The target is a carboxymuconolactone decarboxylase family protein from the bacterium Xanthobacter oligotrophicus. Its site is a mostly helical surface that mixes hydrophobic and charged side chains, and the binder is a 112-residue nanobody.

Target sequence: MSVQALASSPAQDAGTALTPSERDRYDANYIALFGDVSENAHRRWEVTDRLGRTDLVRLIEDLRIKAIHENSLGIKVQQLVQFGQLVALGKKPAAEHHAQAALKAGATVDELLGVVETAFITGGVPAYSLGIEIIAALEPAPAR

Starting nanobody: EVQLVESGGGLVQAGGSLRLSCVASGITISNKFMAWYRQPPGNERDWVATISRDYTNYADSVKGRFTVSRDNAKNTLYLQMNSLEPEDTATYYCWDVNSDIWGQGTLVTVSS

The two are predicted to dock like this:
């Protein structure tokens, strides 16, 4: 009996481009948090689709959805934690987006400040200064 | 087998209200990342509303008029639609984003 008749795994399709349905699903997370798609995510997907490296993108985006929306902390605290991590890593544009998402989810400016103070312990004065810069630039949610 | 089944669509006059239901079976939808999308005739599917735990968010075009909610006891997602406009005419879908399971849709027609 031959052992070569094993069923193929999903990994055999790992290099295929994201389908429109997959793109819609991954966009849904950015839309839920920010009200719009992410240009950085689309750029990442376009590059990896063209180069045949889409399998890792699927895993990353699936993990992101689970880690954000199935997190025991709830959205507010999860976004606060993510904001603090991005501040400590020095990622200003991403940290700004997640500060705003945290506010939308019910965080206060005082809670953002507490997260920045915590990021100081990990990332030192550069992280603290970045976090303060972001908080100082915040405006109340615009009237619409 | 996991299913989402929408209901509550129909014909309504402009300014009217409808409540859509999405009943889940085979999964528990409490605290899940769920969304309402709509597809206007001849157009692409558009985001309407999101619910994830206590977090909700809405497309600008429906903000203040539509409310998404969830009844855990009935395993049902709702979309309350008020002050309906002809531009709200579409097939409405509920979506379990995490499991990638769509309902079959329910048609809403808003006449002027």
């Amino acid at each position: 009996m031959s052992v070569q008749a094993l069923a193929s795994s999903p990994a055999q399709d790992a290099g295929t481009a994201l389908t429109p349905s997959e793109r819609d699903r991954y966009d849904a997370n950015y839309i839920a948090l920010f009200g719009d798609v992410s240009e950085n995510a689309h750029r990442r997907w376009e590059v990896t689709d063209r180069l045949g490296r889409t399998d890792l993108v699927r895993l990353i985006e699936d993990l992101r959805i689970k880690a954000i929306h199935e997190n025991s902390l709830g959205i507010k605290v999860q976004q606060l934690v993510q904001f603090g991590q991005l501040v400590a890593l020095g990622k200003k544009p991403a940290a700004e987006h997640h500060a705003q998402a945290a506010l939308k989810a019910g965080a206060t400016v005082d809670e953002l400040l507490g997260v920045v103070e915590t990021a100081f312990i990990t990332g030192g004065v550069p992280a603290y200064s970045l976090g303060i810069e972001i908080i100082a630039a915040l405006e109340p949610a615009p009237a619409r | 087998e996991v299913q989402l089944v929408e209901s509550g669509g129909g014909l309504v006059q402009a300014g009217g209200s409808l409540r859509l239901s999405c009943v889940a079976s085979g999964i528990t939808i409490s605290n899940k990342f769920m969304a309402w999308y709509r597809q206007p005739p001849g157009n692409e599917r558009d985001w309407v509303a999101t619910i994830s735990r206590d977090y909700t968010n809405y497309a600008d075009s429906v903000k203040g008029r539509f409310t998404v909610s969830r009844d855990n006891a009935k395993n049902t997602l709702y979309l309350q639609m008020n002050s309906l406009e002809p531009e709200d005419t579409a097939t409405y879908y509920c979506w379990d984003v995490n499991s990638d399971i769509w309902g079959q849709g329910t048609l809403v027609t808003v006449s002027s």

The site brings together target residues from Asp24 to Gly35, from Ile65 to Ile75, and the pair Lys104 and Ala105. Numbering runs sequentially along each chain, without an antibody scheme. Every structure and every effect on binding here comes from computation, not experiment.

Each variant alters the current lead, the best nanobody so far, beginning with the starting design. CDR1, CDR2 and CDR3 are its binding loops.

## Position 52

Is p.Ser52Gly a good idea or a bad idea for binding?

Prediction: A bad idea; binding drops sharply. Ser52, in CDR2, hydrogen-bonds to target His69. Glycine has no hydroxyl to offer, and the variant finds no reliable binding position. The lost bond is a plausible cause, as is a more flexible loop.

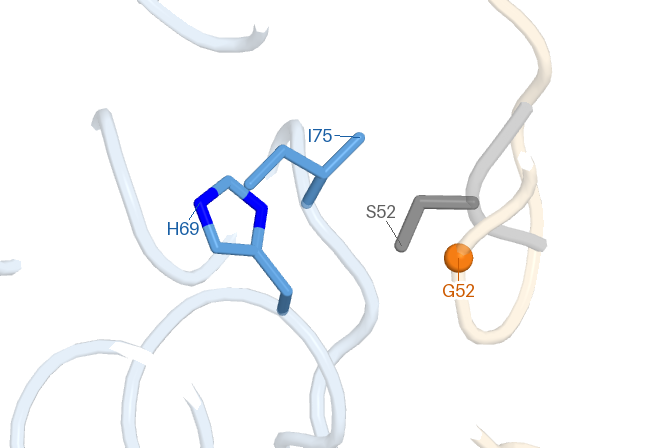
The p.Ser52Gly change beside target His69 and Ile75, with the old side chain in gray, the new residue in orange and target residues in blue. In every panel, a dashed line is a polar contact in that particular model; the discussion ignores those that don't recur across predictions.

## Positions 56 and 97

Does p.Thr56Val/p.Val97Ile improve recognition of the target?

Prediction: No, recognition worsens. In CDR2, position 56 loses its backbone hydrogen bond to target Lys104. In CDR3, Ile97 rests against target Arg25 and Ala28 but lacks valine's backbone bond to Arg25. Among other shifts, binder Tyr55 lets go of target Ala32, and binder Lys32 nears the similarly charged target Lys66. Either change could be responsible.

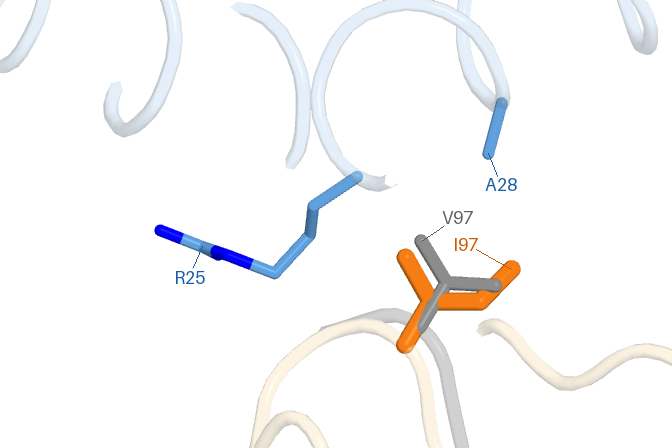
The p.Val97Ile change beside target Arg25 and Ala28.

## Position 33

Will the target be bound less tightly after p.Phe33Ile?

Prediction: Yes, far less tightly. Phe33, in CDR1, spans two parts of the site, touching target Ala28, Asn29 and Ala32 along with Ile65 and His69. With isoleucine, no convincing complex forms. A smaller, branched side chain probably cannot cover the same surface as a flat ring, even though both are hydrophobic.

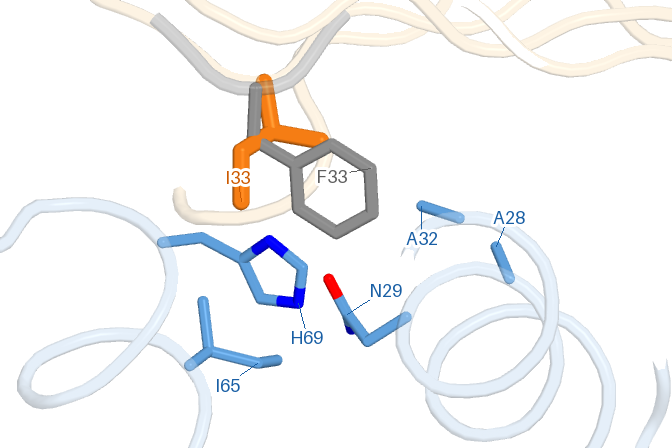
The p.Phe33Ile change among target Ala28, Asn29, Ala32, Ile65 and His69.

## Positions 52 and 53

What about p.Ser52Asp/p.Arg53Gly: good or bad for binding?

Prediction: Bad; binding falls steeply. In the current lead, Ser52 bonds to target His69, while Arg53 bonds to the backbone of target Asn71 and touches Gly74. The variant adds a negative charge to CDR2 and removes a long positive side chain. Its placement is uncertain, and the two effects cannot be separated.

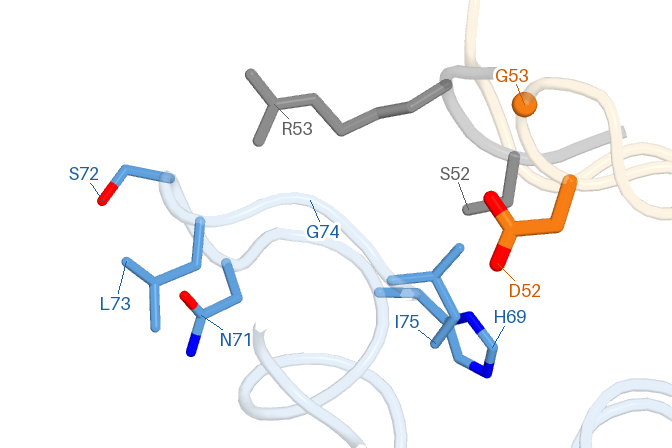
The p.Ser52Asp/p.Arg53Gly changes near target His69 and Asn71 through Ile75.

## Positions 33 and 55

Is the target better recognized with p.Phe33Glu/p.Tyr55Asn?

Prediction: No, recognition is much worse. Two aromatic rings go at once: Phe33, and the CDR2 residue Tyr55, which lies against target Ala32, Ile75, Lys104 and Ala105. No dependable binding arrangement emerges. Charged or small polar replacements seem poorly suited to these largely nonpolar contacts.

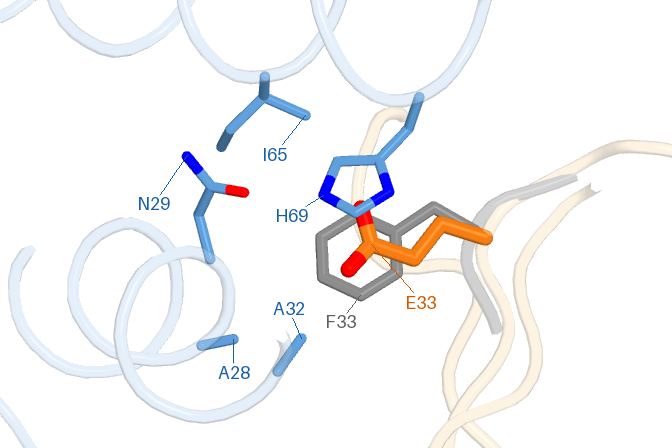
The p.Phe33Glu change, overlaid on the earlier pose, with target Ala28, Ala32, Ile65 and His69.

## Positions 31 and 55

Does p.Asn31Gly/p.Tyr55Phe loosen the hold on the target?

Prediction: Yes, the hold is looser. Position 31, in CDR1, only grazes target His69 before and after. Binder Phe55 keeps tyrosine's packing but loses the hydrogen bond to the backbone of target Ala32. That points to the missing hydroxyl, although glycine could also affect CDR1's shape.

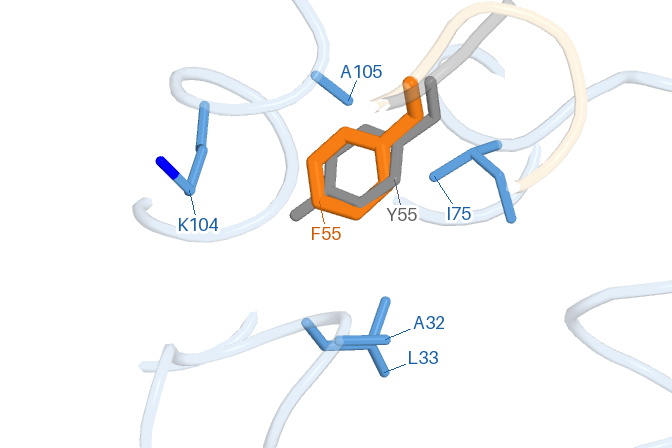
The p.Tyr55Phe change among target Ala32, Leu33, Ile75, Lys104 and Ala105.

## Positions 57 and 95

Is p.Asn57Ile/p.Trp95Gln a good move or a bad one?

Prediction: A bad one; binding drops a long way. Asn57, in CDR2, bonds to the backbone of target Ala32 and leans on Lys104. Trp95, in CDR3, covers target Asp24, Arg25 and Ala28. Isoleucine lacks the amide and glutamine lacks the broad ring, and together they leave the nanobody without a credible fit.

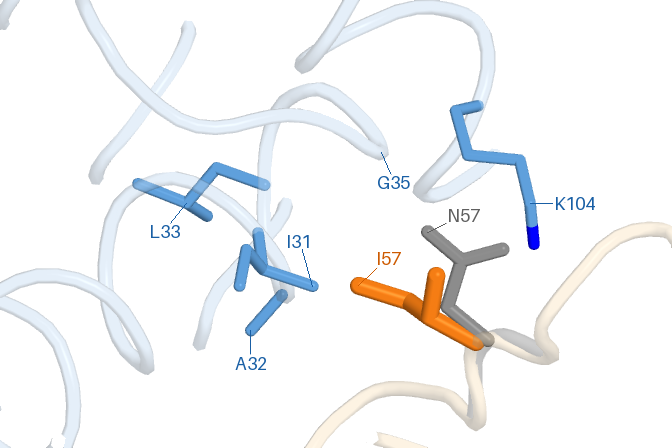
The p.Asn57Ile change, overlaid on the earlier pose, near target Ile31, Ala32 and Lys104.

## Positions 33 and 52

Does p.Phe33Tyr/p.Ser52Asn confer better recognition?

Prediction: No, recognition worsens greatly. Binder Phe33 and Ser52 both meet target His69. Their replacements are chemically similar but larger, and the variant cannot be placed with confidence. Crowding around the histidine is one possible explanation.

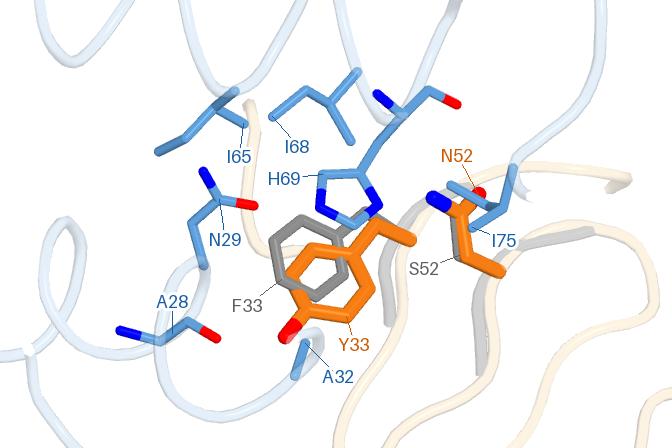
The p.Phe33Tyr/p.Ser52Asn changes, overlaid on the earlier pose, near target Asn29, Ile65, His69 and Ile75.

## Positions 52 and 98

Will binding be weaker after p.Ser52Arg/p.Asn98Arg?

Prediction: Yes, much weaker. Asn98, in CDR3, hydrogen-bonds to target Glu70 and, through its backbone, to target Arg25. Arginine might seem a natural partner for that glutamate, but a second arginine replaces the small Ser52 beside target His69. No trustworthy complex results, so neither change can be judged alone.

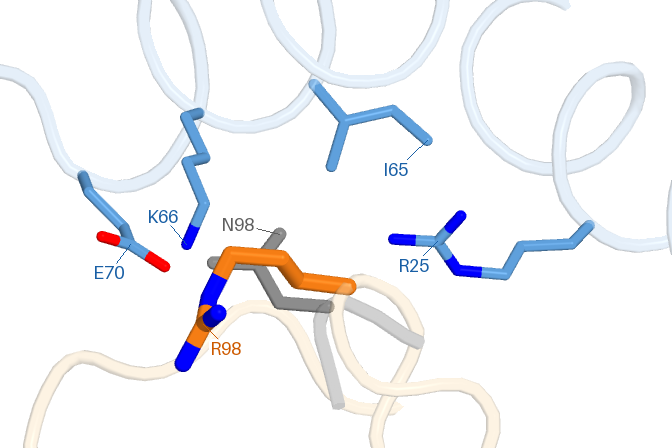
The p.Asn98Arg change, overlaid on the earlier pose, with target Arg25, Ile65, Lys66 and Glu70.

## Positions 28 and 99

How about p.Thr28Asp/p.Ser99Asn: good idea or bad?

Prediction: Good idea; affinity rises. Neither position 28 in CDR1 nor position 99 in CDR3 keeps a consistent contact with the target, before or after, so the contacts do not explain the gain. This variant becomes the current lead, and both changes carry forward.

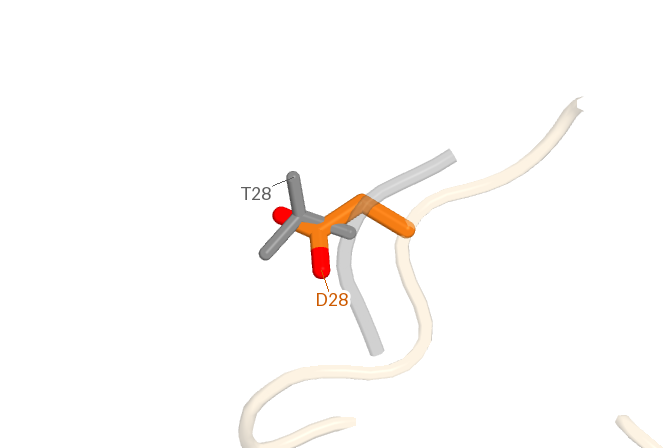
The p.Thr28Asp change, with no target residue close enough to draw.

## Position 98

Does recognition improve with p.Asn98Pro?

Prediction: Yes, it improves. Proline gives up the hydrogen bonds to target Arg25 and Glu70 and settles against target Ile65. Binder Val97 also loses its backbone bond to Arg25. Nonpolar packing, perhaps helped by a stiffer CDR3, appears to outweigh those losses. Pro98 joins the current lead.

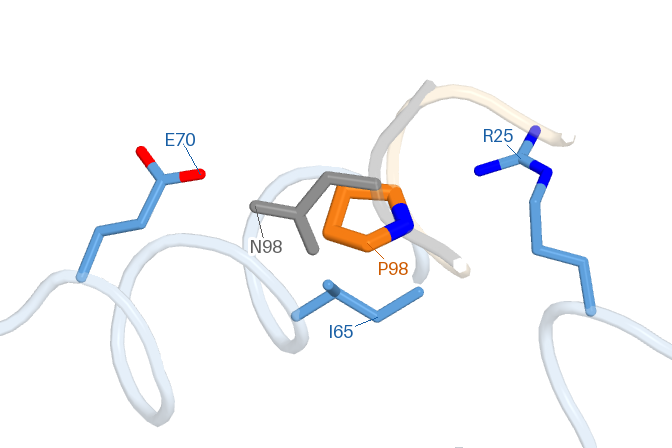
The p.Asn98Pro change beside target Arg25, Ile65 and Glu70.

## Position 57

Is the target held less tightly after p.Asn57Leu?

Prediction: Yes, far less tightly. Leucine touches target Ala32, but asparagine's bond to that residue's backbone is gone. Binder positions 57 and 55 both lose contact with target Lys104. Since leucine resembles asparagine in shape, the polar amide is probably what matters.

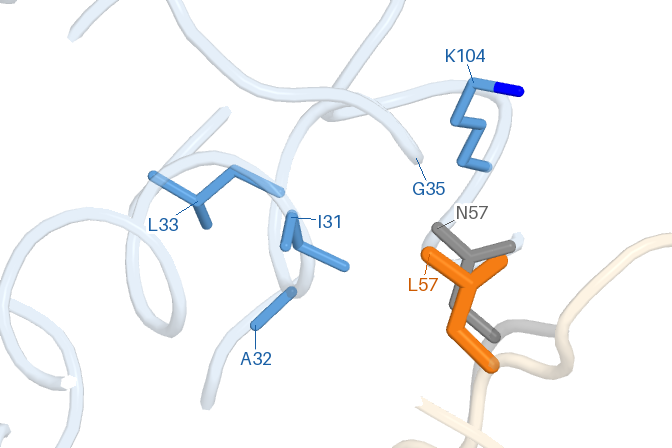
The p.Asn57Leu change near target Ile31, Ala32, Gly35 and Lys104.

## Positions 53 and 98

Is p.Arg53Gly/p.Pro98Gln good or bad for binding?

Prediction: Good; affinity increases. Binder Gly53 drops arginine's bond to the backbone of target Asn71. Gln98 trades proline's contact with target Ile65 for packing and a hydrogen bond with target Glu70, and the backbones of binder residues 97 and 98 again bond to target Arg25. Glutamine looks the likelier contributor, but it is not tested alone. Both changes enter the current lead.

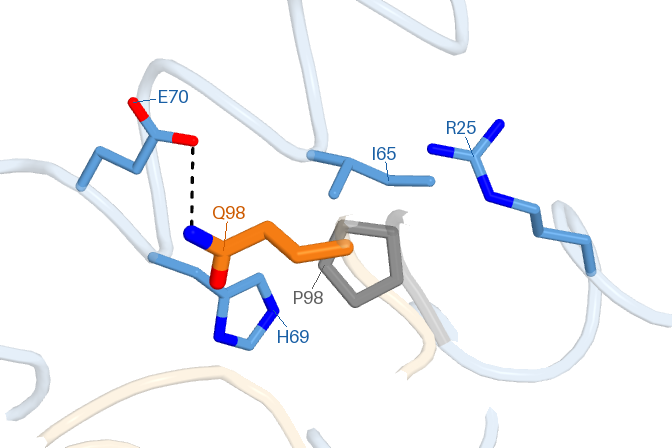
The p.Pro98Gln change with target Arg25, Ile65, His69 and Glu70.

## Position 57 again

Does p.Asn57Thr help the nanobody recognize its target?

Prediction: No, recognition declines. Threonine touches target Ala32 and Lys104 and hydrogen-bonds to the lysine, but it misses the Ala32 backbone. The new bond apparently does not replace the old one, which leucine also loses.

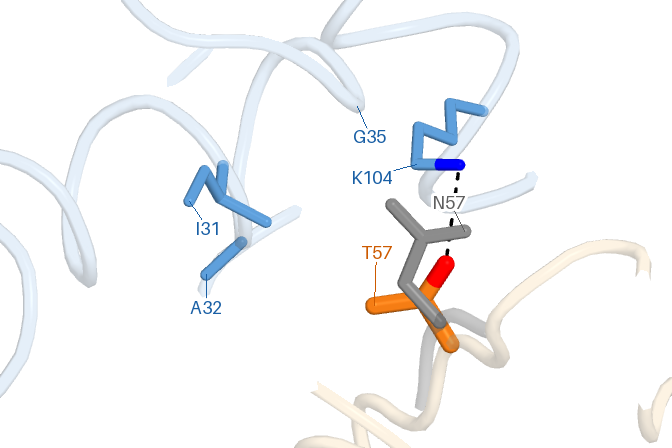
The p.Asn57Thr change near target Ile31, Ala32, Gly35 and Lys104.

## Position 100

Will p.Asp100Glu weaken binding?

Prediction: Yes, binding weakens. Asp100, in CDR3, sits against target Arg25. The longer glutamate keeps that contact and adds a salt bridge, so the contacts alone do not account for the decline. Immobilizing a more flexible side chain may cost more than the bridge returns.

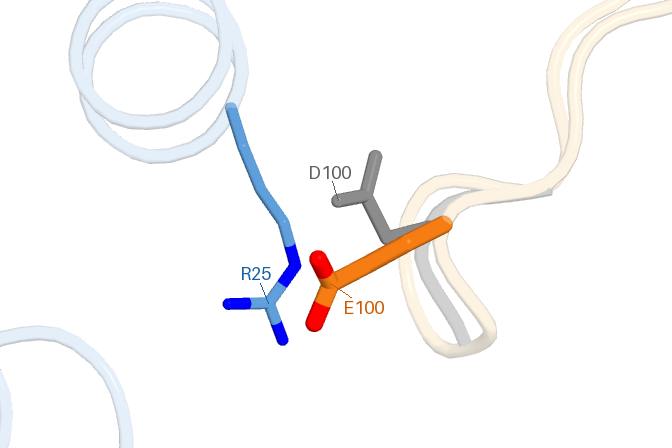
The p.Asp100Glu change beside target Arg25.

## Positions 57 and 95 again

Good idea or bad idea: p.Asn57Asp/p.Trp95Ala?

Prediction: Bad idea; binding falls sharply. Aspartate cannot donate a side-chain hydrogen bond to the backbone of target Ala32, and alanine removes the ring covering target Asp24, Arg25 and Ala28. Either loss could explain why the variant has no well-defined place on the target.

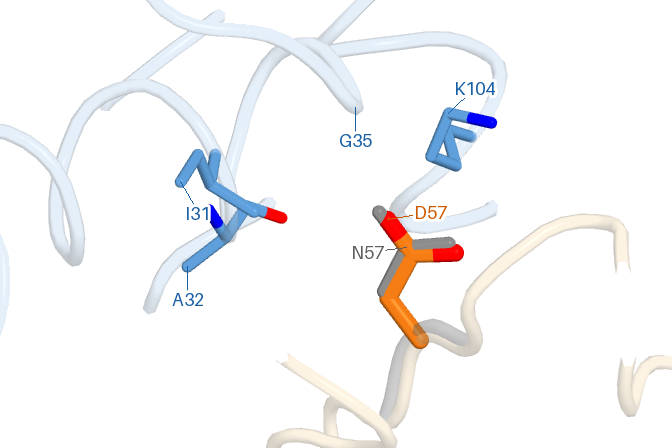
The p.Asn57Asp change, overlaid on the earlier pose, near target Ile31, Ala32, Gly35 and Lys104.

## Positions 57 and 100

Does p.Asn57Tyr/p.Asp100Ile bring better recognition?

Prediction: No, recognition is far poorer. A bulky ring replaces the compact amide beside target Ala32, and a hydrophobic side chain replaces the acid beside target Arg25. Both are plausible mismatches, but the modelled complex is too uncertain to show new contacts.

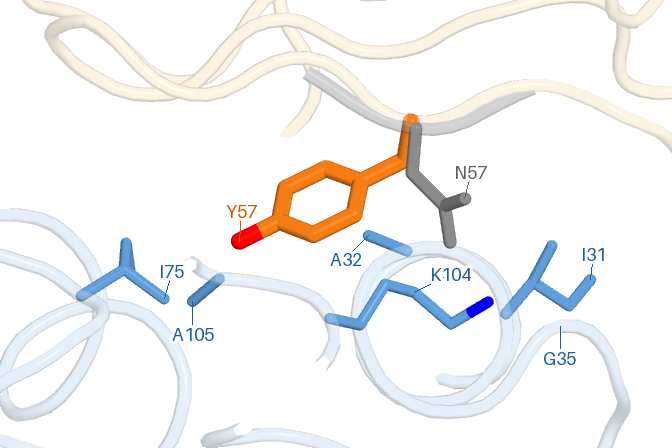
The p.Asn57Tyr change, overlaid on the earlier pose, near target Ala32, Ile75, Lys104 and Ala105.

## Positions 98 and 100

Will the target be bound less tightly with p.Gln98Tyr/p.Asp100Trp?

Prediction: Yes, much less tightly. Binder Tyr98 keeps the backbone bond to target Arg25 but leaves Glu70 for Ile65 and Lys66. Binder Trp100 lies against target Ser21 and Arg25, and Val97 gains contact with target Ala28. The added packing seems unable to offset losing the Glu70 bond and the negative charge near Arg25.

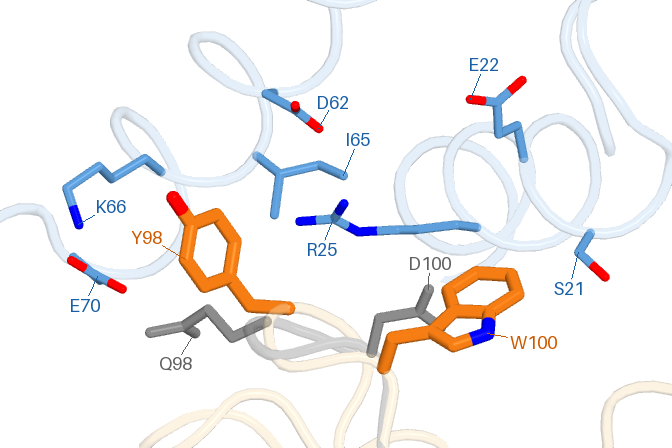
The p.Gln98Tyr/p.Asp100Trp changes with target Ser21, Arg25, Ile65, Lys66 and Glu70.

## The resulting design

The best design overall carries p.Thr28Asp/p.Arg53Gly/p.Asn98Gln/p.Ser99Asn. It is predicted to bind far better than the starting nanobody, and its interface is modelled with confidence.

Final sequence: EVQLVESGGGLVQAGGSLRLSCVASGIDISNKFMAWYRQPPGNERDWVATISGDYTNYADSVKGRFTVSRDNAKNTLYLQMNSLEPEDTATYYCWDVQNDIWGQGTLVTVSS

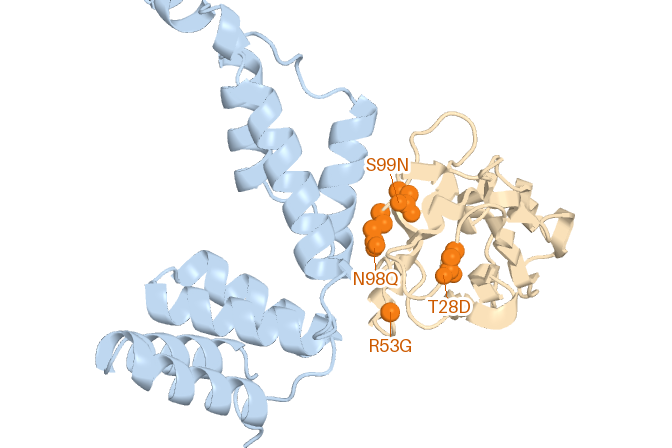
The whole final complex, with the target in pale blue, the binder in pale orange and side chains that differ from the start as orange spheres.

## What this target wants

The predictions favor an aromatic core on the binder: Phe33 between target Ala28, Ala32, Ile65 and His69, Tyr55 against target Ala32, Ile75 and Ala105, and Trp95 over target Asp24, Arg25 and Ala28. Of these, only Phe33 is tested alone. Binder Trp47 and Thr50 add packing but are never varied.

Around that core, they favor compact, well-placed polar groups: Ser52 for target His69, and Asn57, probably together with the Tyr55 hydroxyl, for the backbone of target Ala32. In CDR3, the preferred arrangement has the backbones of residues 97 and 98 bonded to target Arg25, Asp100 alongside, and Gln98 reaching target Glu70. Position 98 has some latitude, since proline also improves on asparagine. The best design does without Arg53, and the pair Asp28 and Asn99 helps for reasons the contacts do not reveal.

The predictions argue against replacing Phe33, Ser52 or Asn57, lengthening Asp100 to glutamate, or putting large aromatics at both 98 and 100. On this surface, an extra contact is no guarantee of better predicted binding, especially when it displaces an existing hydrogen bond to the backbone of target Ala32.